# Antibody recognition of an RNA-binding protein from Mesorhizobium albiziae

The target, an RNA-binding protein from Mesorhizobium albiziae or possibly one domain of it: MPFTKYSSIFTPDDLEILQKVFDKLCTERRLALKDGDQRERLALEVMDAFQNGFTDDVELWRLFSKRRTAIA

The starting antibody Fv, with heavy and light chains each numbered sequentially: VH: QVQLVQSGAEVRKPGASVTVSCKTSGYTFTDHGIVWVRQAPGQGLEWMGVILPLSDDTYFAQKFKGRVTLTRDTSTSTVFMELSSLRSDDTAIYYCARNSIFDTSSGVASALGFWGQGTLVTVSS VL: DIVMTQSPLSLPVTPGEAASISCRSSQSLLDKRGLNLLDWYLQKPGQSPQLLIYLVSNRFTGVPHRFSGSGSGTEFTLKISRVEAEDVGVYYCMQGSPPHTFGQGTKVEIK

Structure prediction before any mutation:
Amino acid sequence: MPFTKYSSIFTPDDLEILQKVFDKLCTERRLALKDGDQRERLALEVMDAFQNGFTDDVELWRLFSKRRTAIA
Amino acid sequence: QVQLVQSGAEVRKPGASVTVSCKTSGYTFTDHGIVWVRQAPGQGLEWMGVILPLSDDTYFAQKFKGRVTLTRDTSTSTVFMELSSLRSDDTAIYYCARNSIFDTSSGVASALGFWGQGTLVTVSS
Amino acid sequence: DIVMTQSPLSLPVTPGEAASISCRSSQSLLDKRGLNLLDWYLQKPGQSPQLLIYLVSNRFTGVPHRFSGSGSGTEFTLKISRVEAEDVGVYYCMQGSPPHTFGQGTKVEIK
């Protein structure tokens, strides 16, 4: 649960969106729990976009669904 | 007091590039993205894109992809917008604005409560 | 892109009259959290835009109570209960899902 350390600043509805999008992307990219650096980068990017207005789950997912790895 | 101060007016010829700076103060720079909006003379507002404060990821309206570059210098709390391959219809006032009116990293983050003063960029031959 | 359509585009008013500006979106602005992502801005002559109303109906800090917003889904309204001379400018709605799009603007002026 990469968003657990931020649970004090997100509502339950926010966390649901973040976790749903993140889990779907990890499945699509075949990122297992052992892929810690890639998962952590992806979580940062998803959260950063969400906090800056990309709050729809479908659109947030779409931002990242064409990437093989998280990039700057 | 949240403040965004932009660099001065610029004149360029078609085909050139221009960079506009946006220096921020009065808030934690890494808590908020910076949005760029432009306004051609006598026209409405046009969202250009955003640079995100943690990832440095950038997102642009389709019309500007490939011509706009956004960068940041955290040490000076400054964002830079570079527009390349300028055309006469790029003549506009360019604004930076802070993404979100809230002090916390909330998922309610779209309102633009704090704006720079605007920078006129004139593209003429 | 979500198209935002304002009406009227020009609104001459007498001071003390009420004014109403409509904004319509090409798709629903209601998100899955139950929020309608619609904000209102005023650009006074020669100034940067300033936020008036966020999330349909919440006045930003310092905005007079004569400004109010309402609506949901695809239909939104900004009302000014008693227009004052300082309210002159161009009013914009903006949808809050990036890439953000603005309405064309409604120019409010004293007649």
């Amino acid at each position: 649960m990469p968003f657990t350390k931020y649970s004090s600043i997100f509502t339950p509805d926010d966390l649901e969106i973040l976790q749903k999008v993140f889990d779907k992307l990890c499945t699509e990219r075949r990122l297992a729990l052992k892929d810690g650096d890639q998962r952590e980068r992806l979580a940062l990017e998803v959260m950063d976009a969400f906090q800056n207005g990309f709050t729809d789950d479908v659109e947030l997912w779409r931002l990242f669904s064409k990437r093989r790895t998280a990039i700057a | 007091q949240v403040q965004l101060v932009q660099s001065g007016a610029e004149v360029r010829k078609p085909g050139a590039s221009v960079t506009v700076s946006c220096k921020t103060s009065g808030y934690t720079f890494t808590d908020h993205g910076i949005v760029w909006v432009r306004q051609a003379p006598g026209q409405g507002l046009e969202w250009m894109g955003v640079i995100l404060p943690l990832s440095d990821d950038t997102y642009f309206a389709q019309k500007f992809k490939g011509r706009v570059t956004l960068t940041r210098d955290t040490s000076t709390s400054t964002v830079f917008m570079e527009l390349s391959s300028l055309r006469s219809d790029d003549t506009a006032i360019y604004y930076c604005a802070r993404n979100s009116i809230f002090d916390t990293s909330s998922g309610v983050a779209s309102a633009l409560g704090f704006w720079g003063q605007g920078t006129l960029v004139t593209v003429s031959s | 892109d979500i198209v935002m359509t304002q009406s009227p585009l020009s609104l001459p008013v007498t001071p003390g009259e009420a004014a109403s500006i409509s904004c319509r979106s090409s798709q629903s602005l209601l998100d899955k959290r139950g929020l309608n992502l619609l904000d209102w801005y005023l650009q006074k002559p020669g100034q940067s835009p300033q936020l008036l109303i966020y999330l349909v109906s919440n006045r930003f800090t310092g905005v007079p109570h004569r400004f109010s917003g309402s609506g949901s889904g695809t239909e939104f309204t900004l009302k000014i209960s008693r227009v004052e001379a300082e309210d002159v400018g161009v009013y914009y709605c903006m949808q809050g899902s990036p890439p953000h799009t603005f309405g064309q603007g409604t120019k409010v002026e004293i007649k």

All structures and binding effects described here are computed, and none is measured.

Design 1. The variant with heavy aspartate 57 to tyrosine, heavy aspartate 103 to tyrosine and light proline 98 to arginine is predicted to be a much stronger binder than the starting antibody. Heavy Asp57, in CDR-H2, forms salt bridges with target Arg41 and Arg67 but lies near the like charge of Glu45. Tyr57 trades these for packing against target Leu63 and Phe64. In CDR-H3, where Asp103 has no steady partner, Tyr103 rests on target Ile9 and hydrogen bonds to Gln51. Light residue 98, in CDR-L3, moves from target Gly53 and Phe54 to Glu59. The pose also shifts, bringing heavy Ile101 against target Gln51 and heavy Val108 against Phe10 and Asp14. Added nonpolar contact may explain the gain, though no single edit can be credited. This design becomes the template.

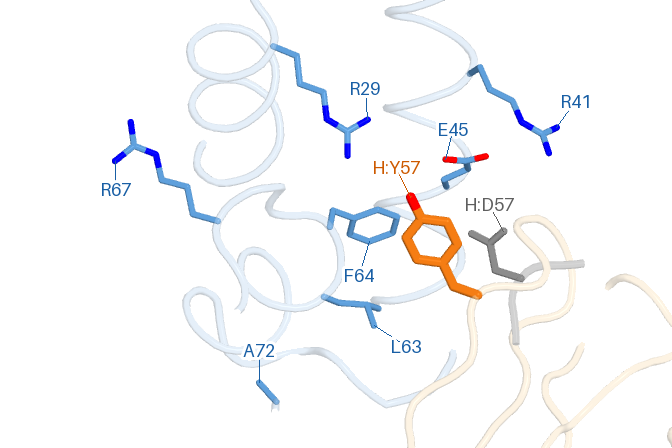
Heavy aspartate 57 to tyrosine near target Arg41, Glu45, Leu63, Phe64 and Arg67, with the old side chain gray, the new one orange and target residues blue. These views use one predicted model apiece and draw its polar contacts as dashes; the discussion ignores those that don't recur across predictions.

Design 2. With heavy valine 50 to tyrosine, heavy serine 106 to methionine and light arginine 98 to asparagine, predicted binding strength seems level with the template. Heavy Tyr50 keeps the valine's contact with target Phe54 and adds hydrogen bonds to Asn52, while heavy Met106, like the serine, only grazes target Thr11. Light Asn98 leaves target Glu59 for Phe54 and the backbone of Gly53. Heavy Leu52 and Ser110 lose contacts in the same region, so gains and losses may cancel. The template stands.

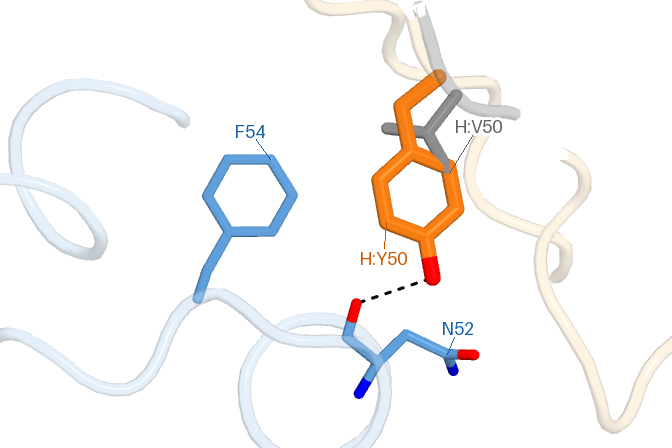
Heavy valine 50 to tyrosine, with target Asn52 and Phe54.

Design 3. According to the structural model, combining heavy isoleucine 101 to glutamate, tyrosine 103 to phenylalanine and glycine 107 to alanine greatly decreases binding. Heavy Glu101 largely gives up the isoleucine's packing on target Gln51. Heavy Phe103 still meets target Ile9 but lacks the hydroxyl that bonds to Gln51, and heavy Ala107 remains at the fringe of target Thr11 and Asp14. A looser hold on Gln51 is a plausible cause, although the edits are not separated. None is kept.

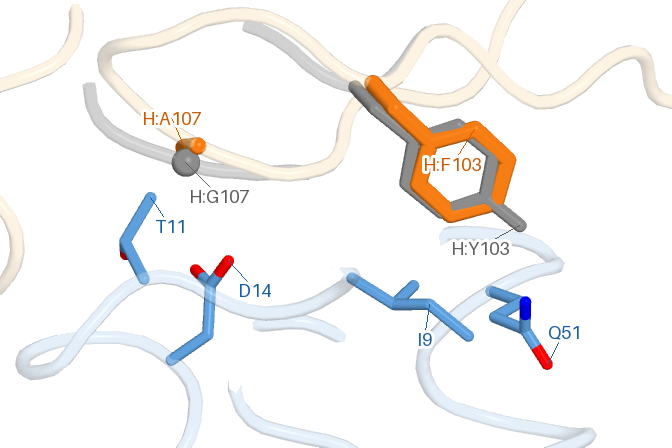
Heavy tyrosine 103 to phenylalanine and glycine 107 to alanine, with target Ile9, Thr11, Asp14 and Gln51.

Design 4. The heavy serine 105 to aspartate variant is predicted to bind no differently from the template. Either side chain only brushes target Thr11, so the new charge apparently finds little to attract or repel. Serine stays.

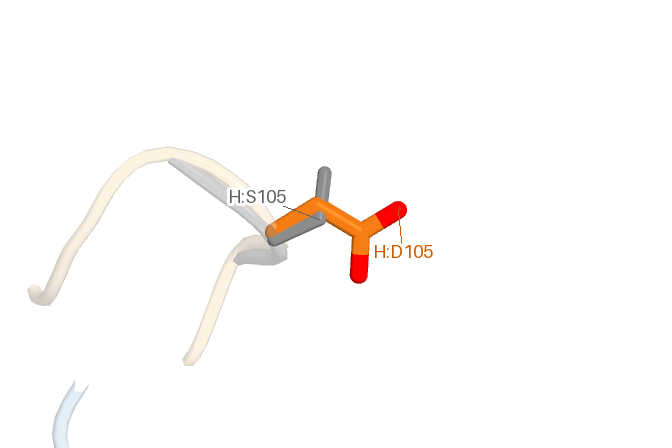
Heavy serine 105 to aspartate, with no target residue near enough to be drawn.

Design 5. Computed binding strength for heavy tyrosine 57 to phenylalanine is about level with the template. The ring still lies against target Leu63 and Phe64, and now also meets Arg67. This suggests that the aromatic surface makes the contact and the hydroxyl is dispensable. The template retains tyrosine.

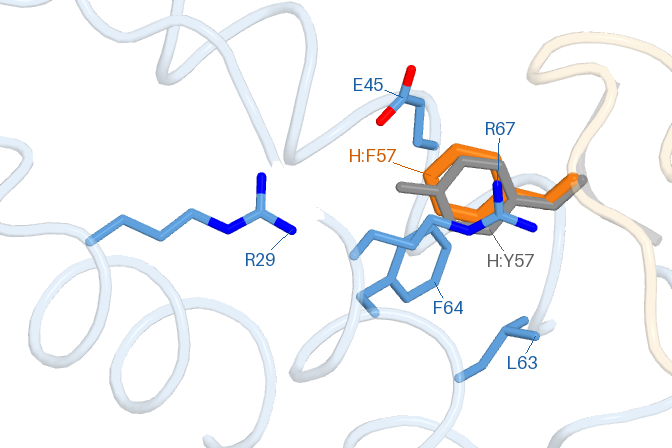
Heavy tyrosine 57 to phenylalanine, with target Arg29, Glu45, Leu63, Phe64 and Arg67.

Design 6. In the model, light glycine 96 to asparagine leaves binding essentially unaffected. This CDR-L3 position has only marginal contact with target Gly53 before and after, so the amide seems to be accommodated without finding a partner. The edit is not kept.

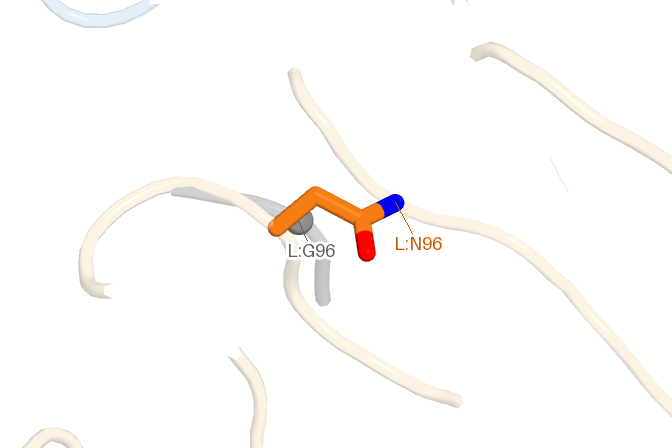
Light glycine 96 to asparagine, with no target residue within drawing range.

Design 7. The heavy glycine 107 to serine variant is expected to be a weaker binder than the template. Glycine scarcely reaches target Thr11 and Asp14, whereas serine gains a hydrogen bond to Asp14, so the contacts do not explain the loss. CDR-H3 may need a backbone conformation that glycine adopts most easily, which would also fit the alanine in design 3. Glycine stays.

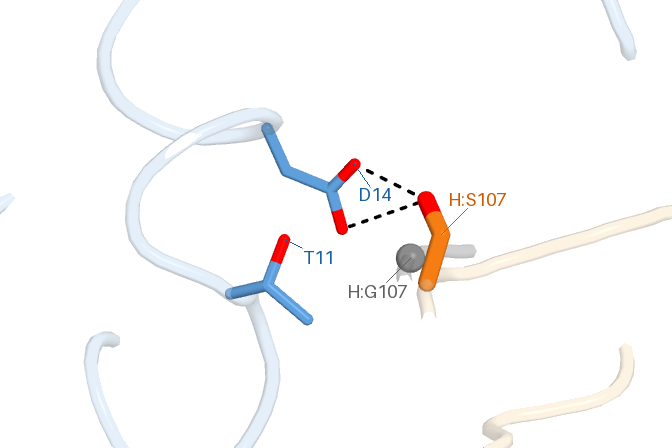
Heavy glycine 107 to serine, with target Thr11 and Asp14.

Design 8. For heavy asparagine 99 to arginine, heavy tyrosine 103 to threonine and light arginine 98 to proline together, modelled binding strength seems level with the template. Heavy Arg99 keeps the hydrogen bond to the backbone of target Asn52 but replaces the one to its side chain with packing. Heavy Thr103 holds target Ile9 and loses Gln51, while light Pro98 returns to target Gly53 and Phe54. Neither heavy Tyr103 nor light Arg98 appears indispensable, at least in this combination. The template is unchanged.

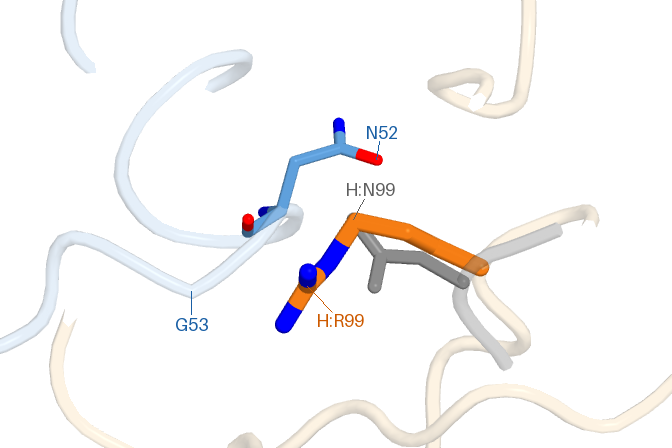
Heavy asparagine 99 to arginine, with target Asn52 and Gly53.

Design 9. According to the model, heavy leucine 54 to isoleucine, light arginine 33 to asparagine and light leucine 37 to proline together sharply decrease binding. Light Arg33, in CDR-L1, lies along target Asp13, Asp14, Ile17 and Thr55, with a salt bridge to Asp14 and a hydrogen bond to Thr55. The short, neutral asparagine manages only a hydrogen bond to Asp14. Heavy Ile54 keeps its backbone bonds but no longer packs against target Arg41 and Leu44, and light Pro37 loses a faint contact with target Thr55. Both chains give up contact, and either loss could contribute. The edits are discarded.

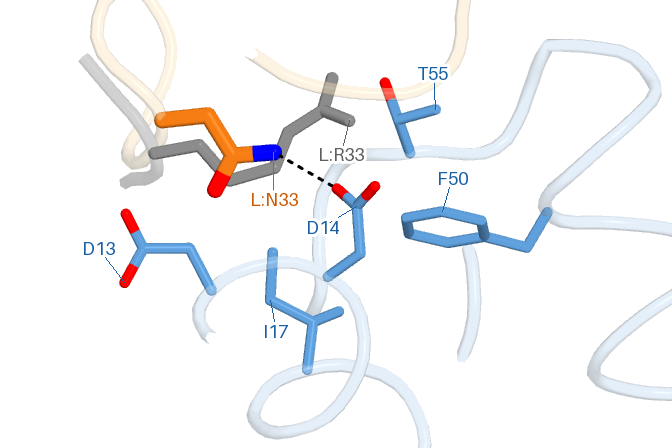
Light arginine 33 to asparagine, with target Asp13, Asp14, Ile17, Phe50 and Thr55.

Design 10. The variant with heavy tyrosine 103 to valine, light aspartate 31 to tyrosine and light arginine 98 to tyrosine is predicted to be a far weaker binder than the template. The antibody takes a different pose. Heavy residue 103 moves from target Ile9 and Gln51 to Leu44, light residue 31 from the edge of target Thr55 to Phe10 and Gln51, and light residue 98 from target Glu59 to Asn52 and Phe54. The new ring contacts apparently do not make up for the arrangement that is lost. The template stands.

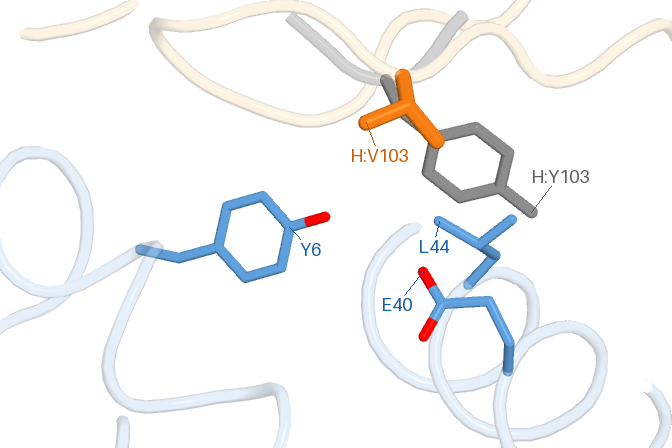
Heavy tyrosine 103 to valine, with the old binder laid onto the new pose near target Tyr6, Glu40 and Leu44.

Design 11. Predicted binding strength for light arginine 33 to tryptophan seems far lower than for the template. No reliable pose emerges, so the new contacts are unknown. Tryptophan cannot reproduce the salt bridge with target Asp14, and its rigid ring may fit poorly where arginine threads past Ile17 and Thr55. Together with design 9, this points to a need for a long, flexible, positive side chain. Arginine stays.

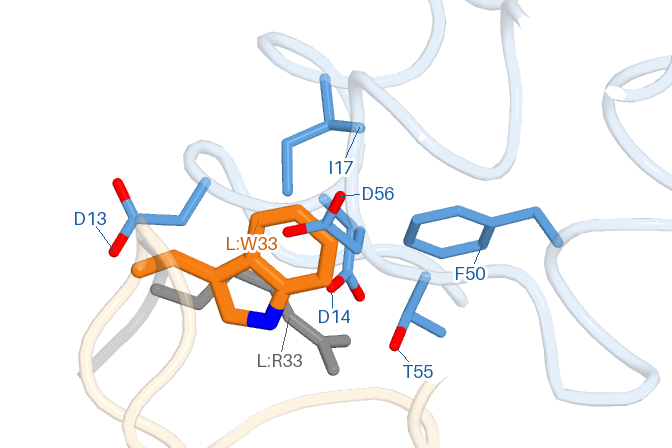
Light arginine 33 to tryptophan, with the variant laid onto the template's pose near target Asp13, Asp14, Ile17 and Thr55.

Design 12. In the model, heavy leucine 52 to glutamate, leucine 54 to aspartate and serine 110 to phenylalanine together greatly decrease binding. Again the pose is uncertain. In the template, heavy Leu52 covers target Ala49 and Asn52, heavy Leu54 covers target Arg41, Leu44 and Asp48, and heavy Ser110 sits against target Asn52 while bonding to the Gly53 backbone. Carboxylates would replace nonpolar packing close to target Glu45 and Asp48, and phenylalanine may crowd the serine's place, but these causes remain inferences. No edit is kept.

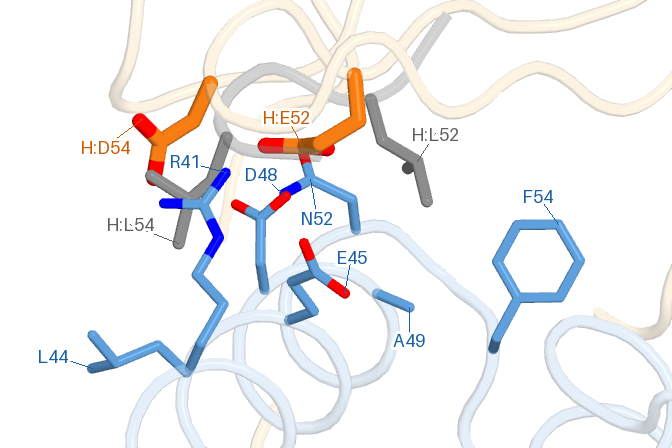
Heavy leucine 52 to glutamate and leucine 54 to aspartate, with the variant laid onto the template's pose near target Arg41, Leu44, Glu45, Asp48, Ala49 and Asn52.

Design 13. The heavy asparagine 99 to valine variant is predicted to be a stronger binder than the template. Heavy Asn99, at the base of CDR-H3, hydrogen bonds to the backbone and side chain of target Asn52, whereas valine simply packs against that residue. A buried amide must shed its water, so its bonds may yield less than a compact nonpolar contact does. Light Lys32 also gains a salt bridge with target Asp56, though this appears in designs 2, 3 and 8 without a net benefit. This design becomes the template.

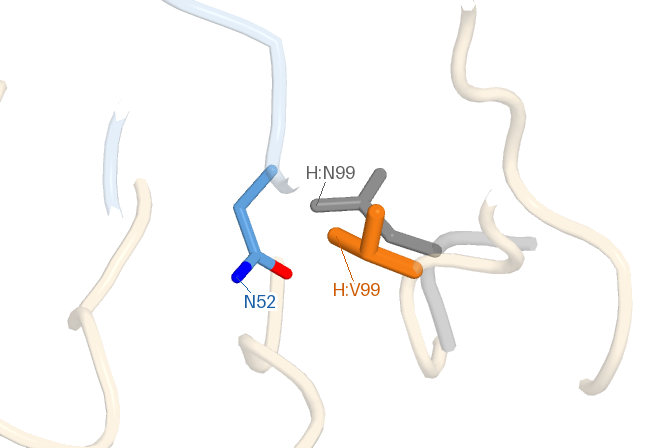
Heavy asparagine 99 to valine, with target Asn52.

Design 14. Computed binding strength for heavy aspartate 31 to serine seems level with the new template. In CDR-H1, the aspartate only skirts target Asp48 and Asn52, and the serine skirts Asn52 alone. The charge is probably too peripheral to matter, and the edit is dropped.

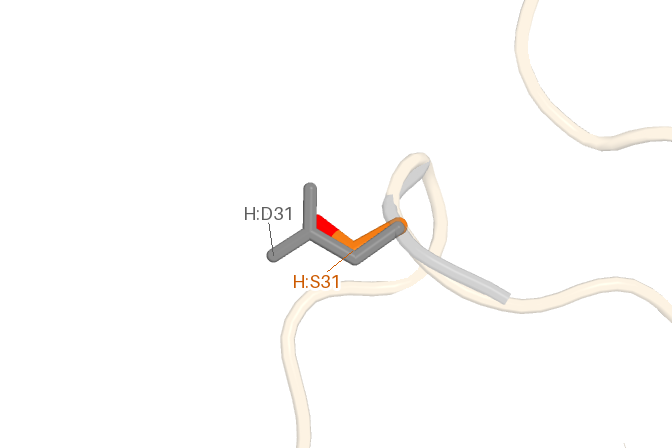
Heavy aspartate 31 to serine, with no target residue near enough to be drawn.

Design 15. According to the structural model, heavy leucine 52 to phenylalanine, serine 55 to arginine and valine 99 to isoleucine together greatly decrease binding. Heavy Phe52 keeps the leucine's contacts with target Ala49, Asn52 and Phe54 and extends to Leu63, while heavy Ile99 still meets target Asn52. Heavy Arg55 adds a salt bridge to the serine's packing on target Glu45 but approaches the positive Arg41, and heavy Leu54 loses its backbone bond to that residue. Every edit adds bulk, so crowding, repulsion or both may be responsible. The template stands.

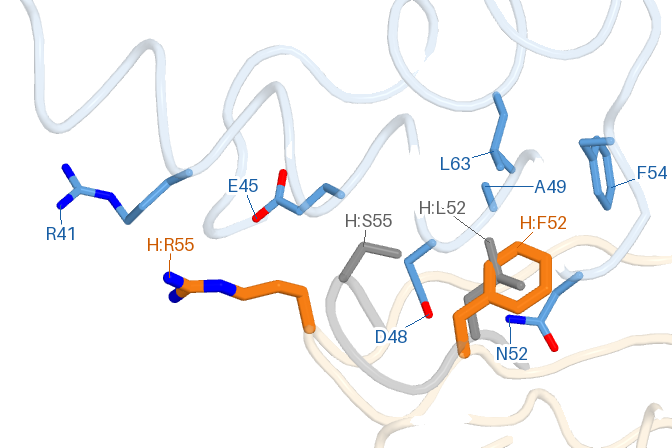
Heavy leucine 52 to phenylalanine and serine 55 to arginine, with target Arg41, Glu45, Ala49, Asn52, Phe54 and Leu63.

Design 16. The heavy valine 108 to phenylalanine variant is expected to bind far more weakly than the template. Both residues pack against target Phe10, Phe50 and Gln51 and make a backbone hydrogen bond to Asp14. However, heavy Tyr103 loses its bond to target Gln51. Since design 8 tolerates that loss, it may be a sign of an oversized ring displacing the loop more than a cause in itself. Valine stays.

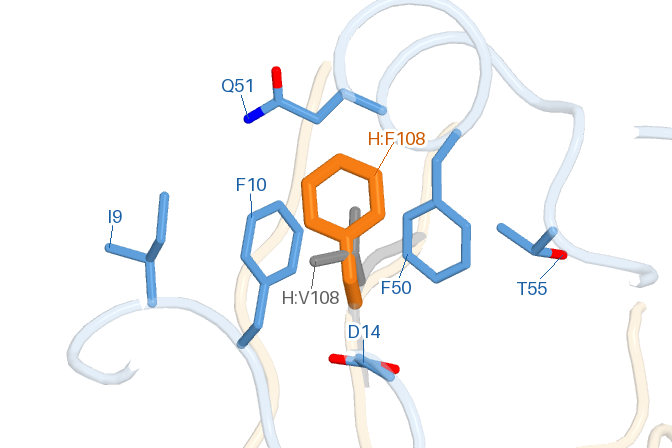
Heavy valine 108 to phenylalanine, with target Ile9, Phe10, Asp14, Phe50 and Gln51.

Design 17. With heavy aspartate 31 to serine, heavy serine 106 to glycine and light asparagine 58 to lysine, predicted binding strength is about level with the template. The heavy positions stay at the margins of target Asn52 and Thr11, respectively, and light residue 58, in CDR-L2, has no steady partner in either form. A salt bridge appears between light Arg98 and target Glu59 without evident benefit. The edits are not kept.

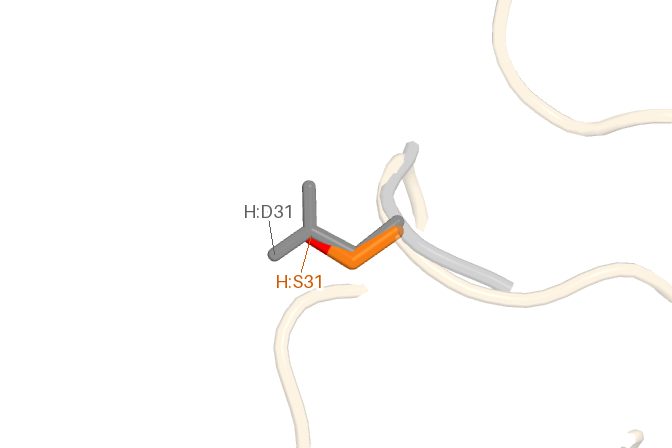
Heavy aspartate 31 to serine, with no target residue within drawing range.

Design 18. In the model, heavy serine 106 to glycine alone leaves binding about unchanged. Like serine and methionine at this position, glycine hardly reaches target Thr11, suggesting that the side chain matters little. The template stands.

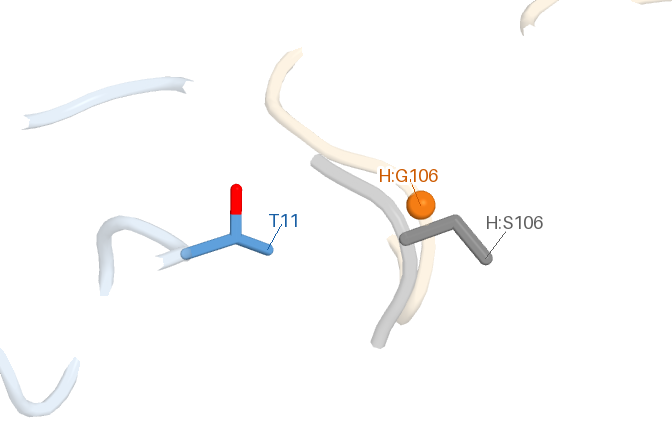
Heavy serine 106 to glycine, with target Thr11.

The best design overall is design 13, which carries heavy Tyr57, Val99 and Tyr103 and light Arg98. Its interface is modelled with confidence, and it is predicted to bind far more strongly than the starting antibody.

Its sequence is: VH: QVQLVQSGAEVRKPGASVTVSCKTSGYTFTDHGIVWVRQAPGQGLEWMGVILPLSDYTYFAQKFKGRVTLTRDTSTSTVFMELSSLRSDDTAIYYCARVSIFYTSSGVASALGFWGQGTLVTVSS VL: DIVMTQSPLSLPVTPGEAASISCRSSQSLLDKRGLNLLDWYLQKPGQSPQLLIYLVSNRFTGVPHRFSGSGSGTEFTLKISRVEAEDVGVYYCMQGSRPHTFGQGTKVEIK

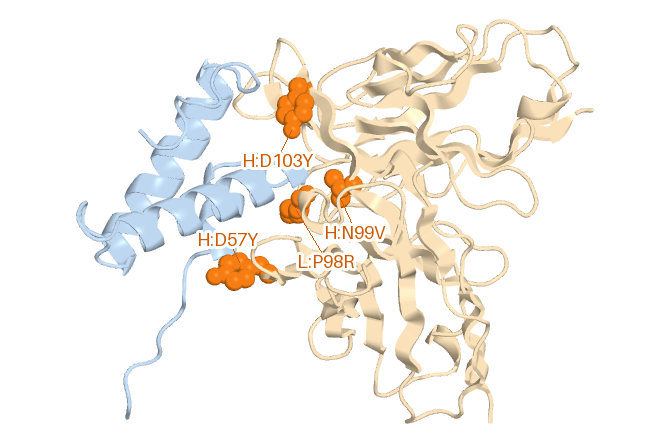
The whole final complex, with the target pale blue, the binder pale orange and the side chains that differ from the start as orange spheres.

Against this target, the predictions favor nonpolar side chains of fitting size in the heavy loops. These are a compact valine at heavy 99 against target Asn52, another at heavy 108 against target Phe10, Phe50 and Gln51, and either tyrosine or phenylalanine at heavy 57 over target Leu63 and Phe64. Less directly, they support leucines at heavy 52 and 54 along the target helix from Arg41 to Asn52, and heavy Ile101 and Tyr103 around target Gln51 and Ile9. On the light chain, they favor the long, positive Arg33 at target Asp14, with Lys32 beside target Asp56 and Asp57. Heavy 31, 105 and 106 and light 58, 96 and 98 appear more tolerant.

The predictions disfavor a bulky ring at heavy 108, replacement of light Arg33 and a side chain at heavy 107. On the evidence of combined edits only, they also disfavor acidic residues at heavy 52, 54 and 101 and added bulk at heavy 52 and 55. An extra hydrogen bond or salt bridge is not in itself enough to improve predicted binding.